# Shaping an antibody against an acyl carrier protein

At the start of a helix, between an aspartate and a leucine, sits a serine. In acyl carrier proteins, this is the residue that normally bears the phosphopantetheine arm. Our target is one such protein from Planctomycetota, or possibly one domain of it, and our binder is an antibody Fv.

The target sequence: MKNPLVIEQELLEFVSQNADYTGEMDKTVDLIDESILDSLLVTDLALFIESSYGVTLGVGDISPGKMRSVERIAQLVCTKLEKAAKAA

The starting design: VH: QVQLVQSGAEVKKPGSSVKVSCKASGGTFSDYAISWVRQAPGQGLEWMGGIIIEDDSTNYAQKFQGRVTITADESTSTAYMELSSLRSEDTAVYYCARFGGELTGLFSLDVWGQGTMVTVSS VL: QSVLTQPPSVSGAPGQRVTISCTGGNSNSGKNLLVHWYQQLPGAAPKLLIYGNKVRPSGVPDRFSGSQSGTSASLAITGLQADDEADYYCQSLEFRQQAWFFGGGTQLTVL

Predicted starting complex, target first:
């Protein structure tokens, strides 16, 4: 399984490159309250996650609670990777 | 072929409640999210709320918060919408519709029920 | 109230091209709109026509197409047929509030 800190950094880079945000972007920034995640970026992020980590995201994964920060998004990805490894 | 079949038309008095059913077939019900959308005569589509079957989580449009309850029964592959404290303005066709499991269709409603007419009159 | 604005009606002759716009309001400058399009034939339930701005589900003819630029999305219909006469709705997600909302709808008349 890929290193969780590497996953977090890759997600941070993706969000930083695609966000219209002038503050300092770190893993704890509230992507919802700062209006960084709009409907299009949420979709692009979800596709990036599936292609980059080989996980499957369902309707219930794409929620403000699970995507509020890069830190939480990384936790979602790691949970999906652990679930996939146990099913193998 | 996923299909959604809804319960039949209802006539209700103001102040009462209605419960509409939506039975799914042809797929894996636990993978769905079911939305309820209504349409008053001659008017547009209005999202009321939805349920994610797998974790039984619900979300409601603010306009209907407190009056609408959405539930699901996995053993019968059936979702339900109950609207309470009915008013004449609630006269509408009520649709259920499915969000599919595919990411590229995220939040799109790819399968619709046939609609259930609810008439509220005294 | 709808936060997606559509023209109330459009019309065209058989064989012609029409477009239907869907414009988001109250978003920050530079926010990109993601919409799904639905067709509702007279007396029928809505049907998914285009999702993710531009993707056609299986069974939807390629004369239906979608596009997006900034806070605006567009549905184009070429080679108009009498059977295209319907109401068309755009839909989007306000992710912050987990609210799904429809545009007001556009009545297409084929003359």
């Amino acid at each position: 399984m890929k290193n969780p800190l590497v996953i977090e950094q890759e997600l941070l880079e993706f969000v930083s490159q695609n966000a219209d945000y002038t503050g300092e972007m770190d893993k704890t920034v509230d992507l919802i309250d700062e209006s960084i995640l709009d409907s299009l970026l949420v979709t692009d992020l979800a596709l990036f996650i599936e292609s980059s980590y080989g996980v499957t995201l369902g309707v219930g994964d794409i929620s403000p609670g699970k995507m509020r920060s890069v830190e939480r998004i990384a936790q979602l990805v790691c949970t999906k990777l652990e679930k996939a490894a146990k099913a193998a | 072929q996923v299909q959604l079949v809804q319960s039949g038309a209802e006539v209700k008095k103001p102040g009462s409640s209605v419960k509409v059913s939506c039975k799914a077939s042809g797929g894996t019900f636990s993978d769905y999210a079911i939305s309820w959308v209504r349409q008053a005569p001659g008017q547009g589509l209005e999202w009321m709320g939805g349920i994610i079957i797998e974790d039984d989580s619900t979300n409601y449009a603010q306009k209907f918060q407190g009056r609408v309850t959405i539930t699901a029964d996995e053993s019968t592959s059936t979702a339900y919408m109950e609207l309470s404290s009915l008013r004449s303005e609630d006269t509408a066709v009520y649709y259920c519709a499915r969000f599919g499991g595919e990411l590229t269709g995220l939040f799109s409603l790819d399968v619709w029920g046939q609609g259930t007419m609810v008439t509220v009159s005294s | 109230q709808s936060v997606l604005t559509q023209p109330p009606s459009v019309s065209g002759a058989p064989g012609q091209r029409v477009t239907i716009s869907c414009t988001g309001g109250n978003s920050n400058s530079g926010k990109n709109l993601l919409v799904h399009w639905y067709q509702q034939l007279p007396g029928a339930a809505p049907k998914l026509l285009i999702y993710g701005n531009k993707v056609r589900p299986s069974g939807v003819p390629d004369r239906f197409s979608g596009s997006q630029s900034g806070t605006s999305a567009s549905l184009a219909i070429t080679g108009l047929q009498a059977d295209d006469e319907a109401d068309y709705y755009c839909q989007s997600l306000e992710f912050r509030q987990q609210a799904w909302f429809f545009g007001g709808g556009t009545q297409l008349t084929v003359l």

Every structure and outcome here comes from computation, with nothing measured in the lab. Numbering runs sequentially along each chain. Binder residues are labelled VH or VL, and unlabelled ones, like that serine, S39, belong to the target.

Initially, the VL loops surround S39, while the VH loops cover the helix beyond it and the stretch around V59. Each candidate is built on the current lead, the best design so far, and compared with it.

## Candidate 1: VL N32->M and VL F95->D

This double mutant is predicted to reduce affinity sharply. In the lead, VL N32 in CDR-L1 touches L40 and hydrogen-bonds to D38 through its backbone. VL F95 in CDR-L3 nestles among I32, L37, V42, I62, S63, P64 and M67.

The variant cannot be placed on the target reliably, so its contacts are unknown. Trading an aromatic ring for a charge in such a greasy pocket is the likely problem, though neither edit is tested alone.

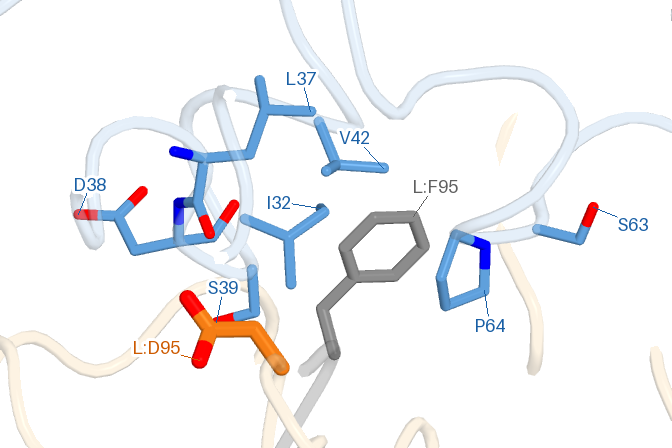
VL F95->D laid onto the earlier design's pose near I32, L37, V42 and P64, with the old side chain gray, the new one orange and target residues blue. Throughout, dashed lines are the polar contacts of just the one model drawn; the discussion ignores those that don't recur across predictions.

## Candidate 2: VL S92->Y

If we introduce VL S92->Y, predicted binding holds steady. This CDR-L3 serine only grazes S39, and the much larger tyrosine finds no lasting partner. The backbone bond from VL N32 to D38 also disappears, at no evident cost. The starting design remains the lead.

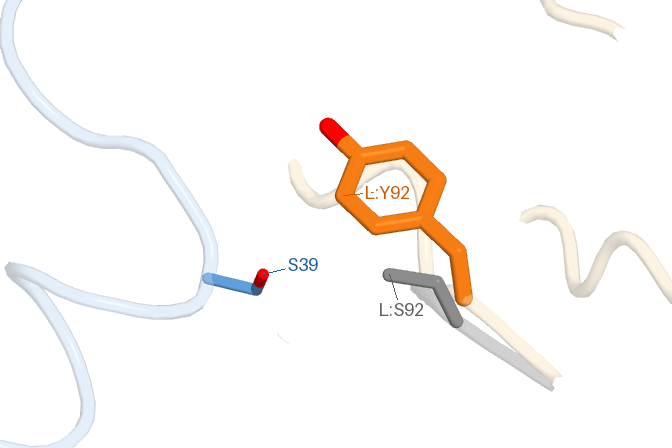
VL S92->Y beside S39.

## Candidate 3: VL L93->H

Carrying VL L93->H, the binder is greatly improved in predicted binding. The leucine merely brushes S39, whereas the histidine hydrogen-bonds to it through both backbone and side chain. A polar ring can pair with a hydroxyl as leucine cannot, which probably explains much of the gain.

Nearby, VH F107 settles against S39 and V42, and VL F95 reaches D38. Hydrogen bonds from VL N32 to D38 and from VL R96 to S35 are lost. This candidate becomes the current lead.

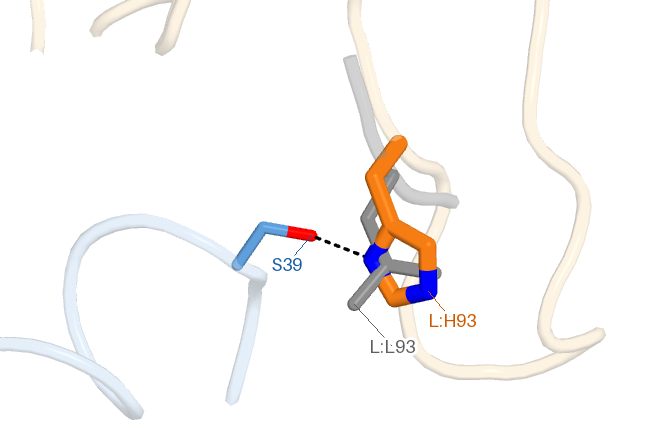
VL L93->H beside S39.

## Candidate 4: VL R96->A

With VL R96->A in place, the binder plausibly binds about the same in the model. The CDR-L3 arginine lies against I32 and forms a salt bridge with D33, while alanine only skims I32 and P64. The bridge looks dispensable, perhaps because water competes well for charges at an interface's edge. The edit is not kept.

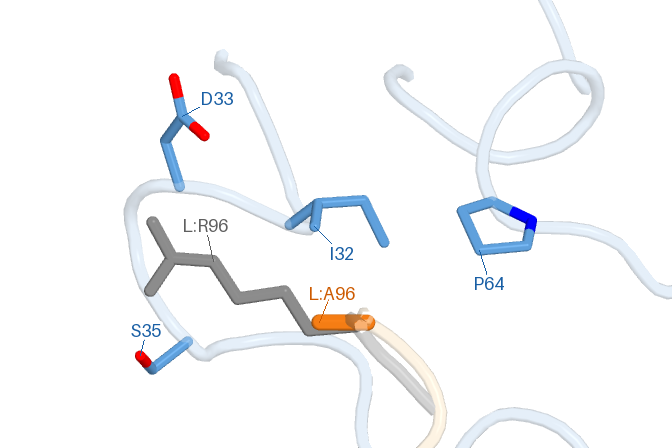
VL R96->A with I32, D33, S35 and P64.

## Candidate 5: VH F107->L, VL K31->T and VL E94->T

What this trio does to predicted binding is reduce it. In CDR-H3, leucine at VH 107 keeps the phenylalanine's contact with S39 but loses V42. VL T31 rests against D38, giving up the lysine's hydrogen bond to the S35 backbone, and VL T94 loses the glutamate's faint touch on S39.

New contacts elsewhere, with T43, G58 and D38, do not compensate. The smaller side chain at VH 107 may fill its space less well, but the blame could be shared.

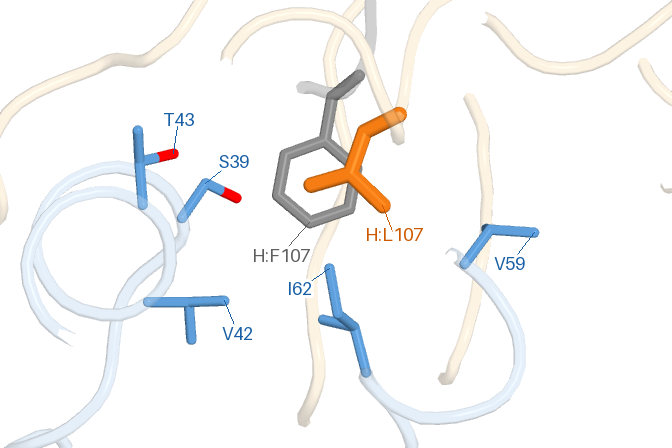
VH F107->L near S39, V42, T43 and I62.

## Candidate 6: VL L34->E

The VL L34->E mutant is classed as affinity-reducing by the prediction. Both side chains at this CDR-L1 position touch S39 and L40, so the contacts alone do not explain the drop. Plausibly, a carboxylate is costly to shield from water beside L40, and unwelcome on an already acidic target.

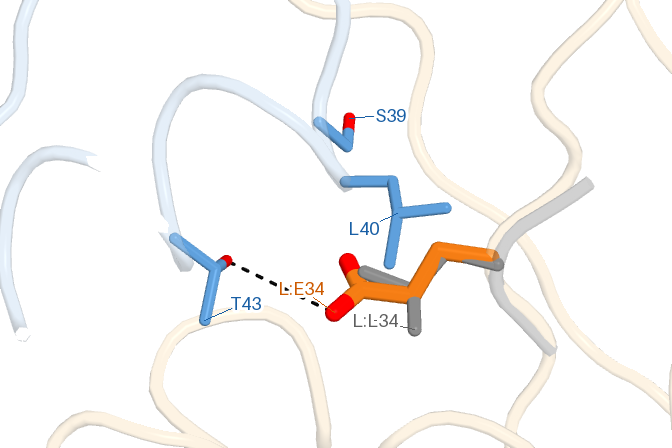
VL L34->E with S39, L40 and T43.

## Candidate 7: VH L103->V, VL N32->R and VL R96->A

If we make these three edits, we see little change in computed binding. Valine at VH 103, in CDR-H3, meets the same helix residues as leucine: A46, L47 and E50. VL R32 leans on L40, where asparagine only grazed D38 and L40, and VL A96 again gives up the D33 salt bridge. Each edit may be neutral, or small effects may cancel. The lead stays.

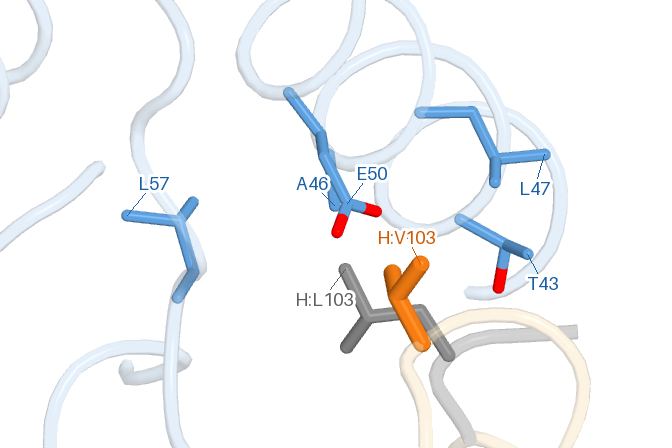
VH L103->V facing A46, L47 and E50.

## Candidate 8: VL R96->I

Carrying VL R96->I, the binder is predicted to be impaired. Isoleucine keeps the contact with I32 and loses the bridge to D33. Alanine lost that bridge without harm, so the missing charge is an insufficient explanation. A rigid, beta-branched side chain may suit this loop poorly, though the contacts do not show why.

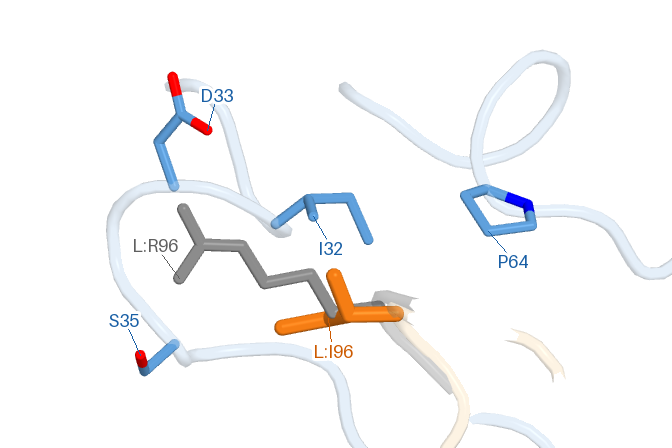
VL R96->I near I32 and D33.

## Candidate 9: VH A33->S, VH L103->M and VL K31->S

With these edits in place, the model suggests worse binding. Serine at VH 33, in CDR-H1, loosens alanine's hold on V59. VH M103 keeps A46, L47 and E50 and adds L57, while VL S31 swaps the bond to the S35 backbone for contact with D38.

VH T104 also gains T43 and VH F107 gains V59, so a wider footprint is not necessarily a better one. A hydroxyl beside nonpolar V59 is one possible cost, but it is not isolated.

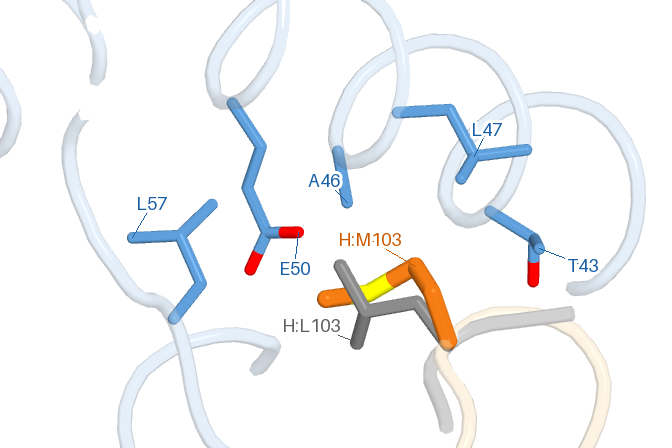
VH L103->M with A46, L47, E50 and L57.

## Candidate 10: VH L103->V and VH T104->E

This pair does essentially nothing to predicted binding. VH V103 holds A46 and L47 but this time misses E50. VH E104 lies against T43 and L47, where threonine only brushed L47. Two neighbours pick up contacts, VH L106 with G58 and VH F107 with V59. Valine again seems an adequate partner for the helix, but neither edit is carried forward.

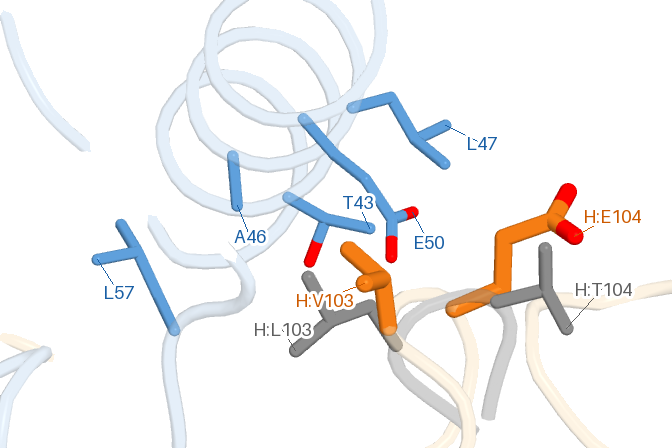
VH L103->V and VH T104->E along T43, A46, L47 and E50.

## Candidate 11: VH L103->T, VL N28->D and VL L34->K

The predicted classification for this triple mutant is affinity-reducing. VH T103 keeps A46 and L47 and now hydrogen-bonds to E50. VL K34 keeps S39 and L40 and adds a hydrogen bond to T43. VL D28 edges up to D38, where asparagine had no regular partner.

VL K31 trades its S35 bond for a salt bridge with D20, and VL N32 bonds to D38. However, S39 loses both its contact with VH F107 and the side-chain bond from VL H93. Polar gains elsewhere apparently cannot repay a loosened grip on the serine. Both charged replacements for VL L34 have now appeared in weaker candidates.

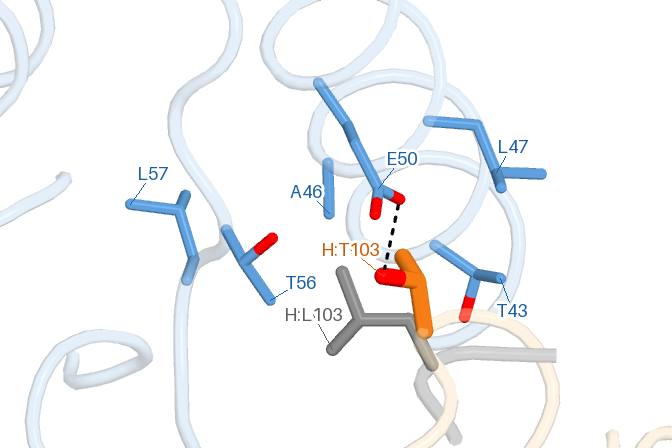
VH L103->T with A46, L47 and E50.

## Candidate 12: VH D56->G, VL N32->R and VL Q97->S

If we introduce this set, predicted binding tightens. VL R32 again rests on L40, replacing asparagine's glancing contacts. VH 56 in CDR-H2 and VL 97 in CDR-L3 make no sustained contact before or after.

The arginine did not lift candidate 7, so it cannot simply take the credit. Removing an aspartate and adding an arginine makes the binder more positive, which may suit this acidic target. All three edits enter the current lead.

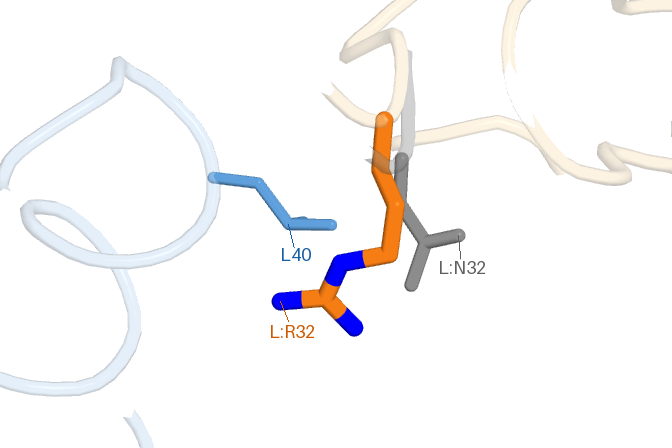
VL N32->R beside L40.

## Candidate 13: VH G105->M and VL Q98->E

Carrying these two edits, the binder improves on the current lead in predicted binding. VH 105 in CDR-H3 stays clear of the target as either glycine or methionine, and VL 98 in CDR-L3 touches P64 as either glutamine or glutamate.

The contacts offer no explanation, and the added negative charge cautions against a simple electrostatic rule. Replacing glycine might steady the loop, but that is a guess. Both edits are carried forward.

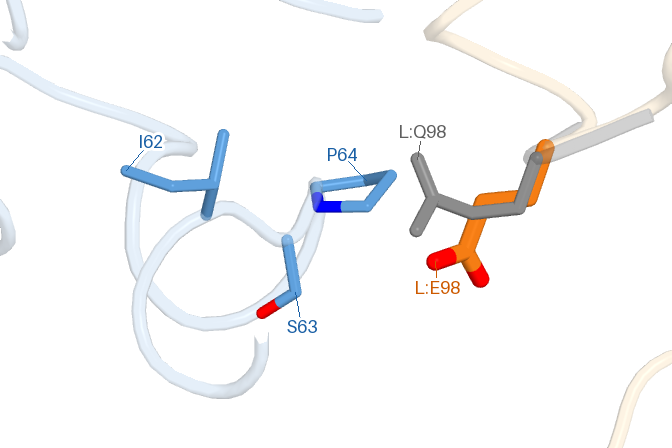
VL Q98->E near I62, S63 and P64.

## Candidate 14: VL K31->T and VL R96->K

With this pair in place, the binder is expected to bind much as before. In the current lead, VL K31 hydrogen-bonds to the D20 backbone and touches S35 and D38, and threonine retains none of this. VL K96 stays against I32 but loses arginine's bond to the I32 backbone and its bridge to D33. These polar links seem to contribute little, and the lead is unchanged.

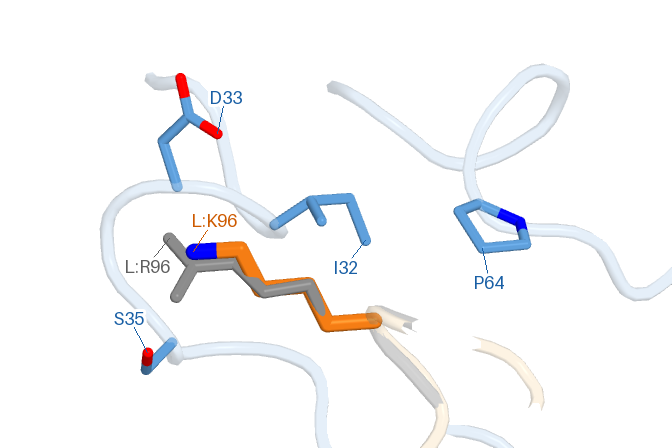
VL R96->K near I32 and D33.

## Candidate 15: VH E54->Q and VH F107->N

What this variant does to computed binding is cut it severely. VH 54 in CDR-H2 has no persistent contact in either form. Asparagine at VH 107 loses the phenylalanine's contacts with S39 and V42.

The damage spreads: VH L106 leaves T43, VL F95 leaves D38, and VL H93 loses its side-chain bond to S39. The ring probably braces this whole cluster. That fits candidate 5 too, although neither candidate changes it alone.

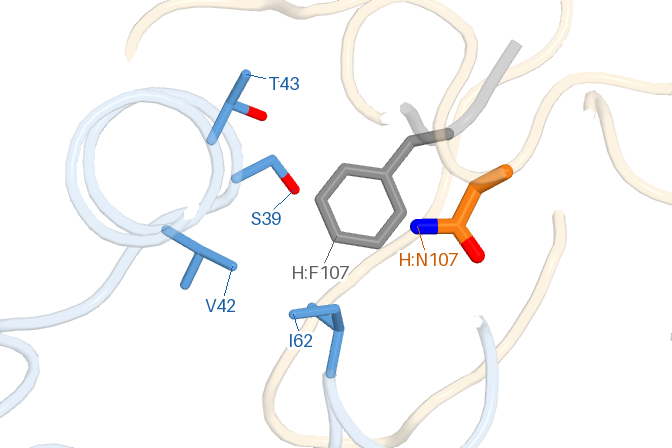
VH F107->N with S39, V42, T43 and I62.

## Candidate 16: VL K31->S

The VL K31->S mutant is predicted to be affinity-neutral. Serine gives up the lysine's links to D20 and S35 and only grazes D38. Together with candidate 14, this suggests a tolerant position, and hints that the drops in candidates 5 and 9 came from their other edits. The lead stays.

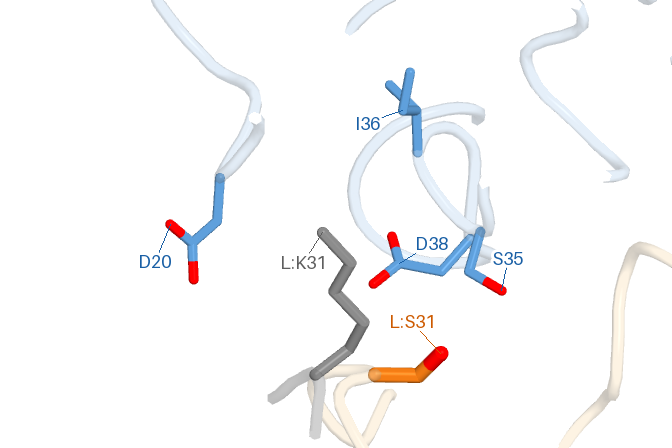
VL K31->S near D20, S35 and D38.

## What this target wants

The best design is candidate 13, with a confidently modelled interface and predicted binding far better than the start. It carries VH D56->G, VH G105->M, VL N32->R, VL L93->H, VL Q97->S and VL Q98->E.

The final design: VH: QVQLVQSGAEVKKPGSSVKVSCKASGGTFSDYAISWVRQAPGQGLEWMGGIIIEDGSTNYAQKFQGRVTITADESTSTAYMELSSLRSEDTAVYYCARFGGELTMLFSLDVWGQGTMVTVSS VL: QSVLTQPPSVSGAPGQRVTISCTGGNSNSGKRLLVHWYQQLPGAAPKLLIYGNKVRPSGVPDRFSGSQSGTSASLAITGLQADDEADYYCQSHEFRSEAWFFGGGTQLTVL

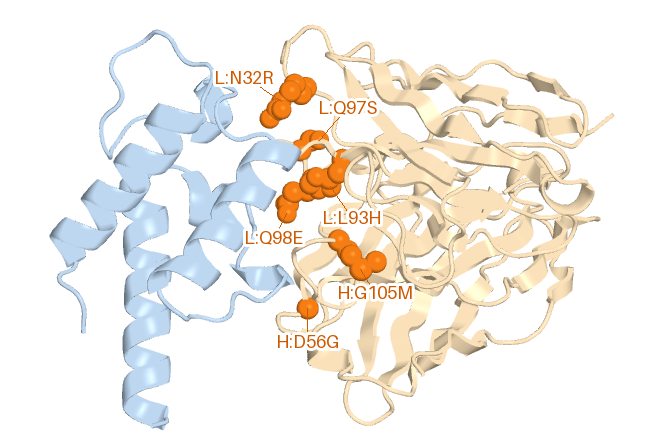
The whole final complex, with the target pale blue, the binder pale orange and side chains that differ from the start as orange spheres.

Above all, the predictions favor a hydrogen-bonding partner for S39, supplied by histidine at VL 93. Around it they favor two aromatic rings: VL F95 in the pocket lined by I32, L37, V42, I62, P64 and M67, and VH F107 against S39 and V42.

Nonpolar side chains complete the modelled interface, with leucine at VL 34 beside L40 and leucine or valine at VH 103 against A46 and L47. VH A33 and VH I52 cover V59 and VH L106 meets T43 and I62, though the last two are never varied.

The rim is more forgiving: VL 31 and VL 96 can shed their polar bonds, although isoleucine at VL 96 fares worse. The predictions argue against charge at VL 34, small polar replacements for either aromatic ring, and extra contacts bought at the expense of those around S39.